Biochemist: A lysine sits in a loop at this site, beside a strand and a hydrophobic patch. The target is a MoaD/ThiS family protein from Zooshikella, possibly a single domain of it: MKLTVFLQGQLRHLIGKDEVVLSLPTPSLSVALHMLCELPFGSRLLAQDGSISPSILFFLGDQQICATDDVSFKHGDTLTLLSPISGG

The starting binder is a nanobody, numbered sequentially along its chain: QVKLQQSGGGLVQPGGSLRLSCAASESISSIYEEGWYRQAPGNQRELVATIYSPNAYVYADSVKGRFTISRDNAKNTVYLQMNNLEPGDTAVYYCNLVLYDSEDDEYDYWGQGTQVTVSS

Computed backbone of the complex, before any changes:
Amino acid sequence: MKLTVFLQGQLRHLIGKDEVVLSLPTPSLSVALHMLCELPFGSRLLAQDGSISPSILFFLGDQQICATDDVSFKHGDTLTLLSPISGG
Amino acid sequence: QVKLQQSGGGLVQPGGSLRLSCAASESISSIYEEGWYRQAPGNQRELVATIYSPNAYVYADSVKGRFTISRDNAKNTVYLQMNNLEPGDTAVYYCNLVLYDSEDDEYDYWGQGTQVTVSS
Repeated sequence: MKLTVFLQGQLRHLIGKDEVVLSLPTPSLSVALHMLCELPFGSRLLAQDGSISPSILFFLGDQQICATDDVSFKHGDTLTLLSPISGG
Repeated sequence: QVKLQQSGGGLVQPGGSLRLSCAASESISSIYEEGWYRQAPGNQRELVATIYSPNAYVYADSVKGRFTISRDNAKNTVYLQMNNLEPGDTAVYYCNLVLYDSEDDEYDYWGQGTQVTVSS
């Protein structure tokens, strides 16, 4: 299953891409987040303790969700990661 | 120092196909990002495709469904298969390799550029 992940705010700026497509072996949020964290820019998604940064907002389509929600993706779903722009 | 050698490209009619190749001078285990960019006269260089892994990639909207990025690890080569070419695809195509070291520093390497011309 292919999932389009949109990158917005600080993440778009730091990564230099608007989106990334993931080929998920399992259509779940936890798998998608694990794969994202293993990419070269994955460290930008993590807090100091290695957990997903609480400053990142997650959206399923236009619906805000939590990184820990039990989400199963369906065909046509999109995931958005938004890191608010900060002064540093 | 990594060097990138591009091949492929040339003149093709609309609807035609080309495959671009970009071979790295050495095997590099720390490669995390490879991609293709293009620049037409009077325009800024724009992203065409990026591959992070077989399961994570990016395509520009203008090339989705027509272009495919792939990597042959044994040959240290990244490819761009371009199908159903249009005059708007005319540009110099550059391959790009990004490395990260243990200090989270990025090192960019670029190929020499390959002209692709789609004549109507």

Structural biologist: That lysine is target Lys17. Binder CDR2 lies along the strand from target Glu19 to Ser23, and the patch comprises target Leu39, Pro40 and Phe41. Every structure and binding effect here is inferred by computation, not measured.

Biochemist: Binder Glu33 in CDR1 forms a salt bridge with target Lys17, and binder Thr50 in CDR2 rests against that lysine. Would E33Q+T50I be worth keeping?

Structural biologist: No, predicted binding declines sharply, and no reliable pose emerges. Glutamine cannot supply the bridge's negative charge, a plausible cause, though Ile50 may contribute.

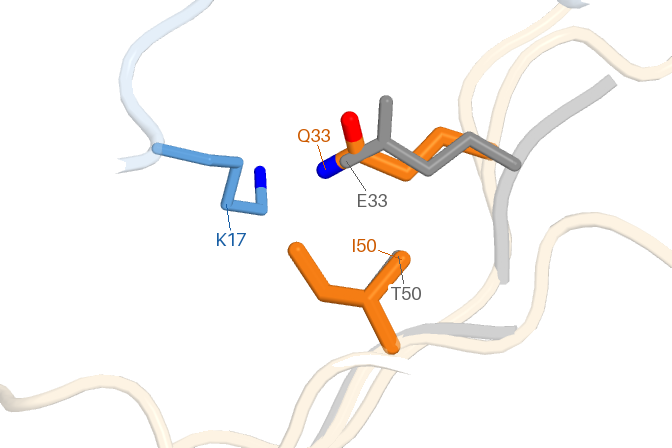
E33Q+T50I is overlaid on the earlier pose near target Lys17, with old side chains gray, new ones orange and target residues blue. Only one of the repeated predictions is pictured each time, with dashes for its possible hydrogen bonds; the text counts only contacts that most of the models share.

Biochemist: Binder Tyr57 in CDR2 hydrogen-bonds to target Lys2 and meets target Val21 through packing and a backbone hydrogen bond. Binder Asp108 in CDR3 has no steady contact. Does Y57E+D108P bind less or more avidly than the running best?

Structural biologist: Less avidly, by prediction, with an uncertain pose. Glutamate may cover the valine poorly, or proline may distort CDR3.

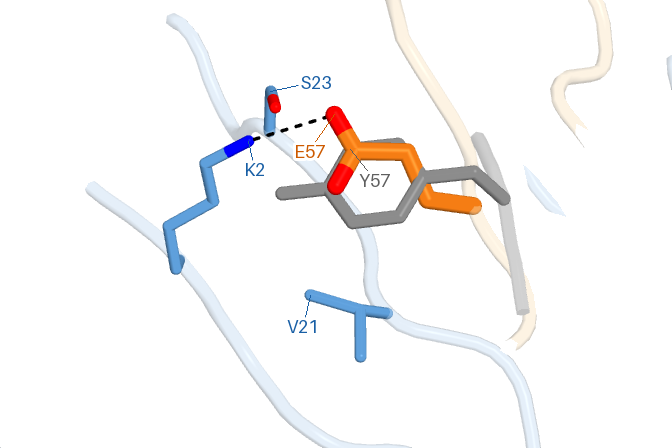
Y57E is shown with target Lys2, Val21 and Ser23.

Biochemist: How would E33R alone, replacing the salt-bridge partner of target Lys17, change engagement?

Structural biologist: It greatly weakens modelled engagement and leaves no dependable pose. Arginine probably turns attraction to the lysine into repulsion.

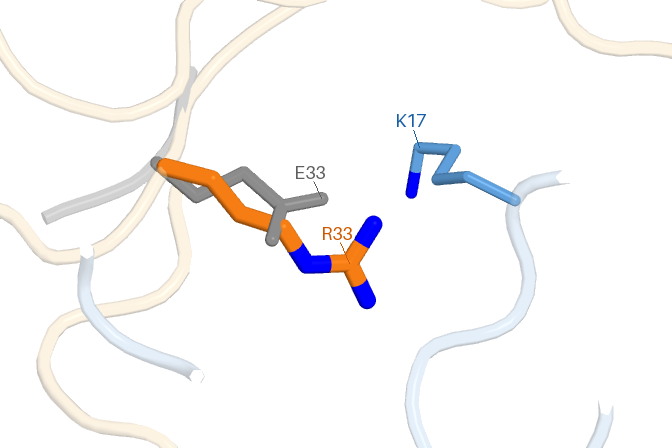
E33R is overlaid on the earlier pose beside target Lys17.

Biochemist: Binder Ala56 in CDR2 touches target Leu39. Does changing it along with the bridging glutamate, in E33Y+A56F, weaken or strengthen binding?

Structural biologist: It weakens predicted binding greatly, and placement is unclear. Tyrosine lacks the charge, and phenylalanine may crowd a space suited to a methyl group.

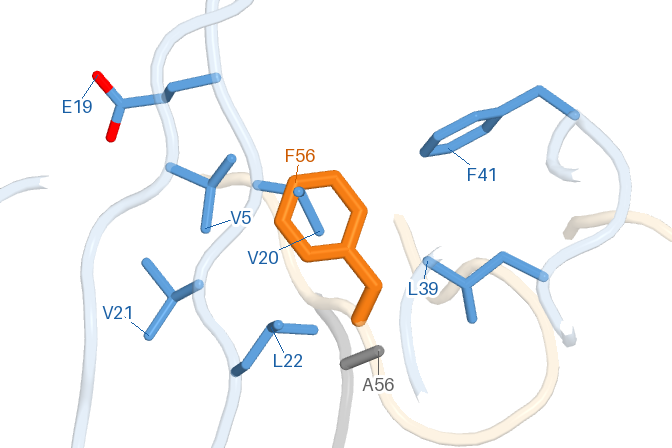
A56F is overlaid on the earlier pose near target Val20, Leu22, Leu39 and Phe41.

Biochemist: In CDR2, binder Tyr52 nestles against target Val20, Pro40 and Phe41, while binder Val58 touches Val20. Is Y52M+V58R worth adopting?

Structural biologist: No, computed binding falls steeply, without a convincing pose. Methionine gives up the ring, and arginine may sit uneasily near target Lys17; this mutant cannot separate those effects.

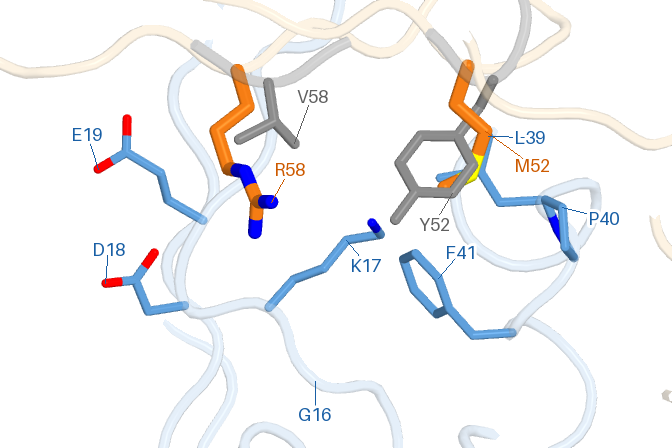
Y52M+V58R is shown with target Lys17, Glu19, Pro40 and Phe41.

Biochemist: Binder Tyr32 in CDR1 leans on target Pro40, and binder Val58 on target Val20. Is Y32I+V58N a less or more avid binder?

Structural biologist: Far less avid in the prediction, with no settled pose. Aromatic rings pack well against proline, and polar asparagine replaces a nonpolar contact, so either could matter.

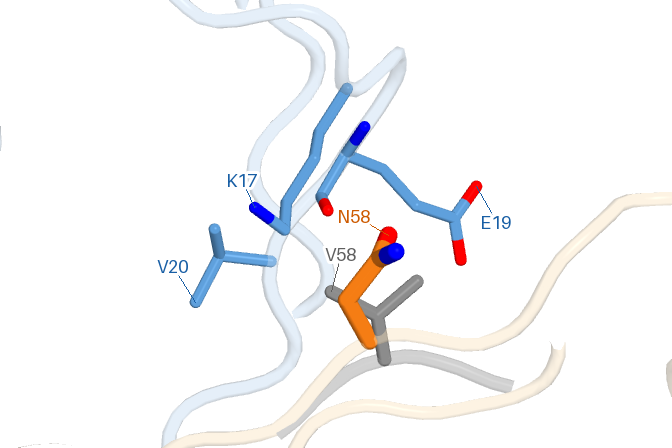
V58N is shown with target Lys17, Glu19 and Val20.

Biochemist: How would Y52L+Y57K affect engagement, replacing the binder tyrosines on the target's hydrophobic patch and on its Val21?

Structural biologist: Predicted engagement is much weaker, and the pose unresolved. Leucine may underfill the patch, while the new lysine could repel target Lys2.

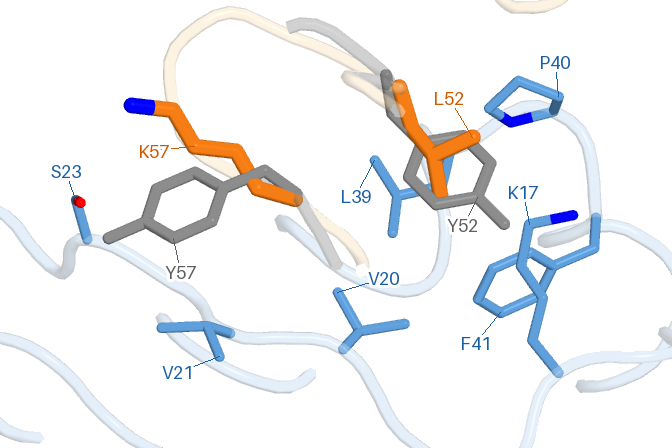
Y52L+Y57K is shown with target Val20, Val21, Pro40 and Phe41.

Biochemist: Y52M+V58Y changes the two binder residues that share target Val20. Does it weaken or strengthen binding?

Structural biologist: Neither; predicted binding is about steady, so the starting design remains the running best. Binder Met52 keeps target Val20, Pro40 and Phe41 and adds Lys17, while binder Tyr58 lies against Lys17 and Glu19. Since Y52M+V58R also carries Met52, tyrosine appears to suit position 58 much better than arginine. It could also be offsetting a cost of methionine.

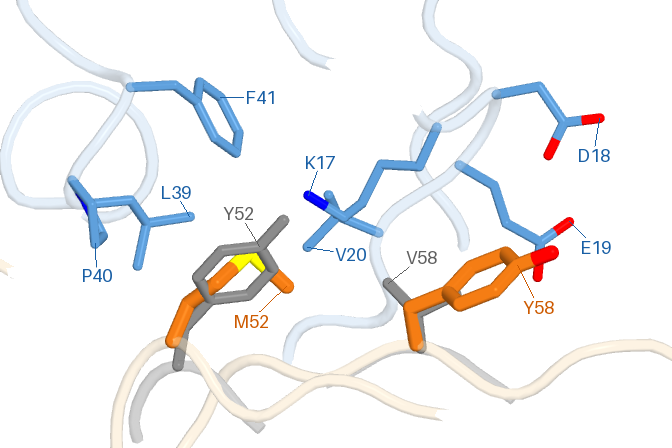
Y52M+V58Y is shown with target Lys17, Glu19, Val20, Pro40 and Phe41.

Biochemist: Binder Tyr32 and Tyr52 both contact target Pro40. Would Y32E+Y52S be worth keeping?

Structural biologist: No, expected binding drops heavily, and no clear pose forms. Charged and small polar side chains probably cover this hydrophobic surface poorly.

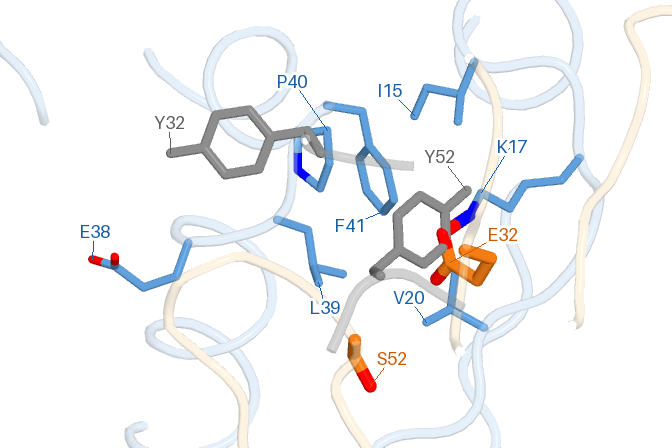
Y32E+Y52S is shown with target Val20, Leu39, Pro40 and Phe41.

Biochemist: E33D+A56F alters the binder's contacts with target Lys17 and Leu39. Does it bind less or more avidly?

Structural biologist: Much less avidly, as modelled, with no trustworthy placement. Aspartate keeps the charge but may fall short of the lysine. Phe56 could equally be responsible, since neither mutation appears alone.

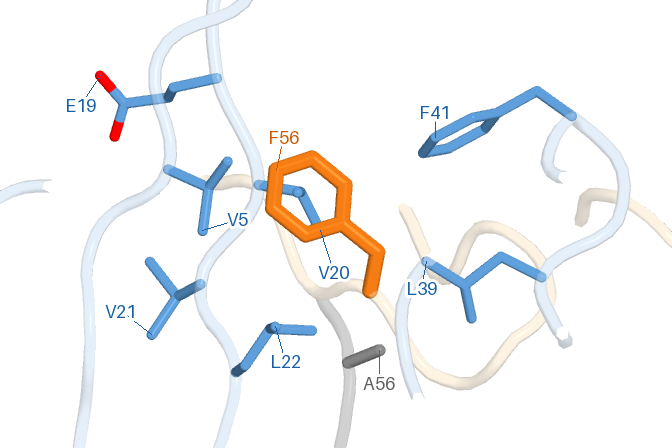
A56F is overlaid on the earlier pose beside target Val20, Leu39 and Phe41.

Biochemist: What would Y52V alone do to engagement, given that this binder tyrosine spans target Val20, Pro40 and Phe41?

Structural biologist: It weakens predicted engagement severely, leaving the pose undetermined. Valine is hydrophobic but short, which suggests that this position also needs reach.

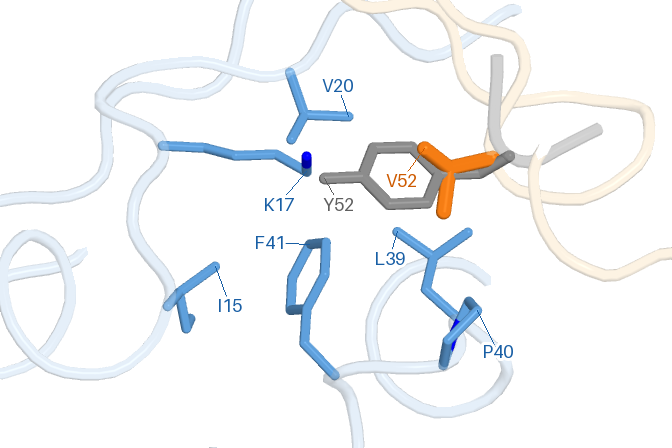
Y52V is shown with target Val20, Leu39, Pro40 and Phe41.

Biochemist: Binder Asn55 in CDR2 touches target Ser23 and hydrogen-bonds to it backbone to backbone, as binder Tyr57 does with target Val21. Does N55W+Y57L weaken or strengthen binding?

Structural biologist: It weakens computed binding greatly, with no firm pose. Side chains influence backbone shape, so tryptophan might disturb this strand pairing, and leucine may cover less of it.

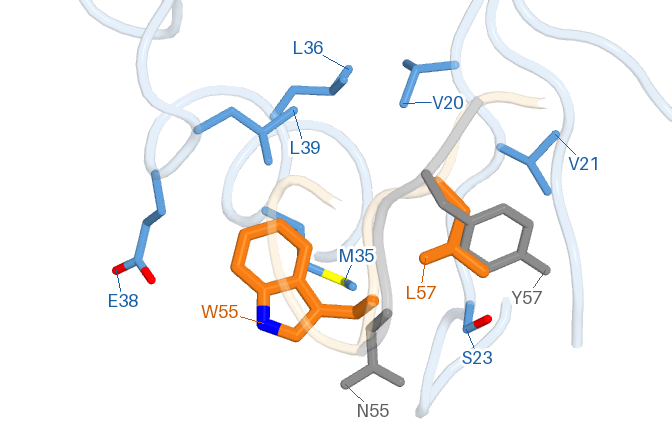
N55W+Y57L is shown with target Val21, Ser23 and Leu39.

Biochemist: Would Y52S+Y57H be worth adopting in place of the binder tyrosines on the target's patch and strand?

Structural biologist: No, predicted binding declines sharply, and the pose is doubtful. Serine likely leaves the patch uncovered, so histidine's own effect is unknown.

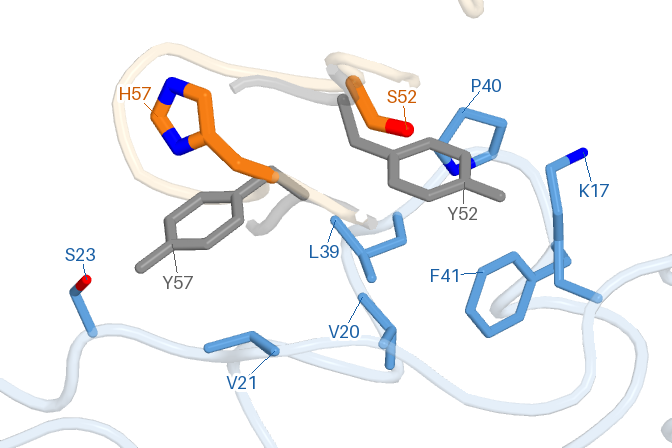
Y52S+Y57H is overlaid on the earlier pose near target Val20, Val21, Pro40 and Phe41.

Biochemist: Y57A trims the binder side chain that meets target Lys2 and Val21. Is that mutant less or more avid?

Structural biologist: Less avid, by prediction, and not reliably placed. Alanine can still make backbone hydrogen bonds, so the tyrosine side chain itself seems to contribute.

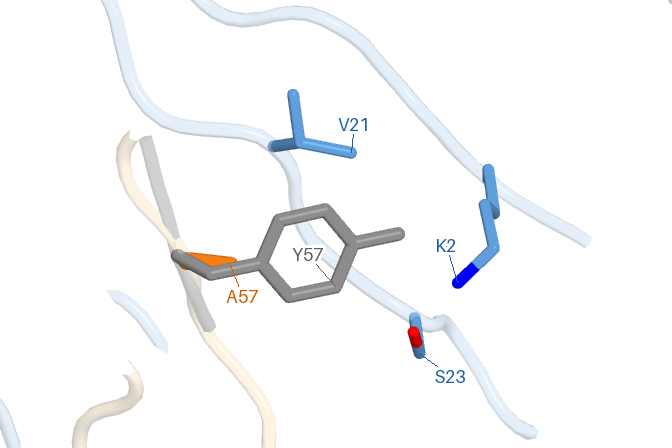
Y57A is shown with target Lys2, Val21 and Ser23.

Biochemist: In CDR3, binder Asp104 only grazes target Ser43, and binder Glu106 has no steady contact. How would D104R+E106K change engagement?

Structural biologist: It strengthens predicted engagement, and this mutant becomes the running best. Binder Arg104 rests on target Ser43, Lys106 brushes target Leu14 and Ile15, and binder Val58 shifts from target Val20 to Glu19. Longer side chains may reach better, or positive charge may suit this slightly acidic target. Neither mutation can take the credit alone.

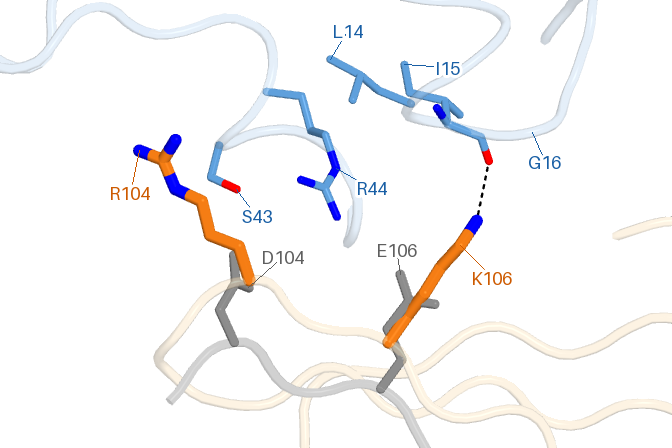
D104R+E106K is shown with target Leu14, Ile15, Ser43 and Arg44.

Biochemist: With those carried forward, binder Val58 touches target Glu19. Does V58M weaken or strengthen binding?

Structural biologist: It strengthens modelled binding greatly, making this the running best. Met58 still lies against Glu19. Binder Tyr52 gains contact with target Lys17 and a hydrogen bond to the Glu19 backbone but leaves target Pro40, which binder Glu33 now touches. Binder Asn55 loses its packing against target Ser23. A long, flexible, uncharged side chain may let CDR2 settle better, though the contacts don't fully explain so large a gain.

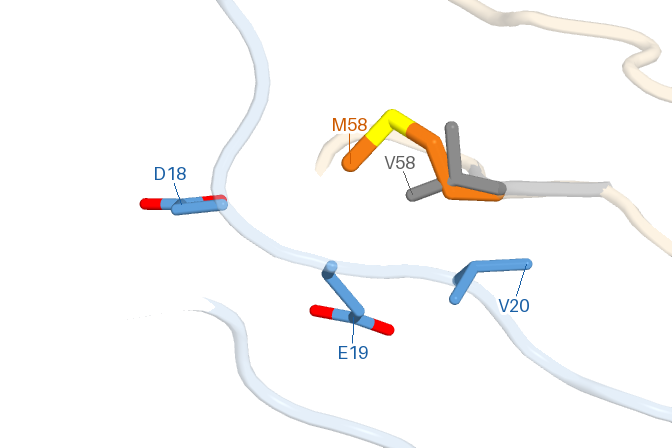
V58M is shown with target Asp18, Glu19 and Val20.

Biochemist: Binder Tyr57 now lies against target Lys2 and Val21, keeping both hydrogen bonds. Would Y57E be worth adding?

Structural biologist: No, predicted binding falls steeply, with no credible pose. Any attraction to Lys2 apparently cannot replace the ring's packing, and glutamate is less inclined to form a strand.

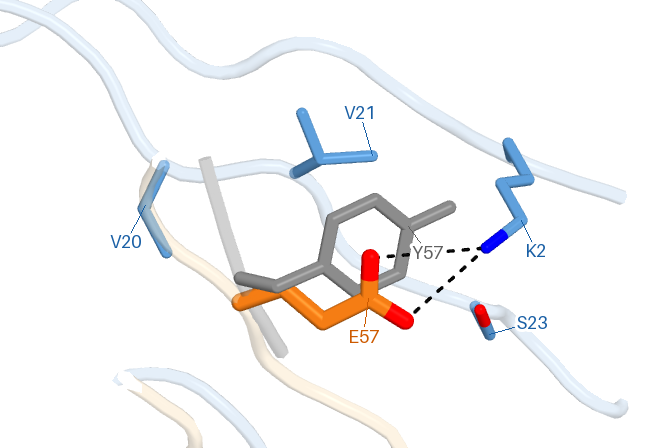
Y57E is shown with target Lys2, Val20, Val21 and Ser23.

Biochemist: Binder Tyr52 now contacts target Lys17, Val20, Leu39, Phe41 and the Glu19 backbone, while binder Tyr100 in CDR3 rests on target Pro40 and Phe41. Does Y52W+Y100V bind less or more avidly than the running best?

Structural biologist: More avidly, by prediction, so both mutations stay. Binder Trp52 covers target Lys17, Val20, Pro40 and Phe41, giving up Leu39 and the hydrogen bond, while Val100 makes no steady contact. Binder Tyr32 takes up contact with Pro40 as binder Ile31 and Glu33 leave it. Binder Asn55 again nestles against target Ser23, and binder Tyr57 moves its side-chain hydrogen bond from target Lys2 to Ser23. The larger ring may fill the patch better, or valine may make room; their contributions are not separated.

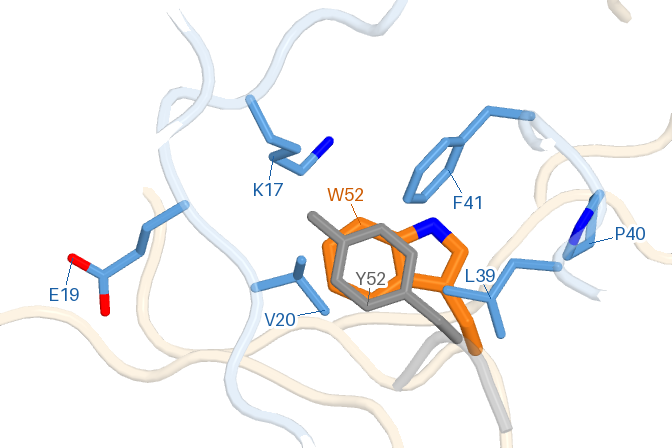
Y52W is shown with target Lys17, Val20, Pro40 and Phe41.

Biochemist: Which design is best overall?

Structural biologist: The one carrying Y52W+V58M+Y100V+D104R+E106K, predicted to bind far better than the start, with a confidently modelled interface: QVKLQQSGGGLVQPGGSLRLSCAASESISSIYEEGWYRQAPGNQRELVATIWSPNAYMYADSVKGRFTISRDNAKNTVYLQMNNLEPGDTAVYYCNLVLVDSERDKYDYWGQGTQVTVSS

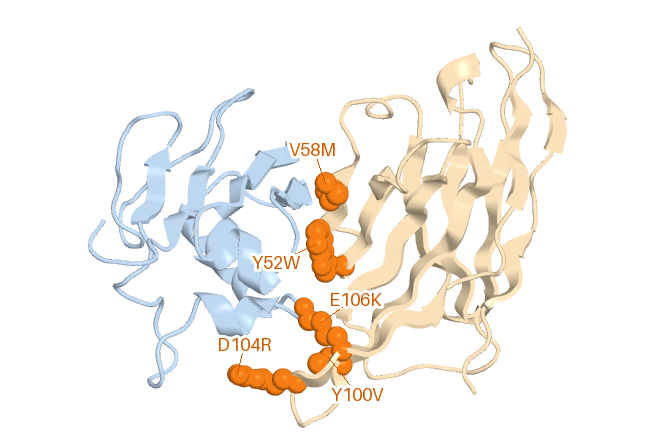
The final complex has the target in pale blue and the binder in pale orange, with side chains that differ from the start as orange spheres.

Biochemist: What does this target want from a binder?

Structural biologist: The predictions favor glutamate at binder position 33, bridging to target Lys17, and a large side chain at 52, here tryptophan, joining Tyr32 over target Pro40 and Phe41. They favor Asn55 and Tyr57 pairing with the target strand, and methionine at 58 against target Glu19. Binder Leu47 and Thr50 flank Lys17, Ala56 meets Leu39, and framework Lys64 bridges to Glu19, though none is varied alone. Arg104 and Lys106 help as a pair, despite holding no steady contact in the final model.

The predictions argue against arginine at 33, valine at 52, and alanine or glutamate at 57. More tentatively, because the evidence comes from paired mutations, they disfavor losing the ring at 32, adding bulk at 55 or 56, and placing arginine or asparagine at 58.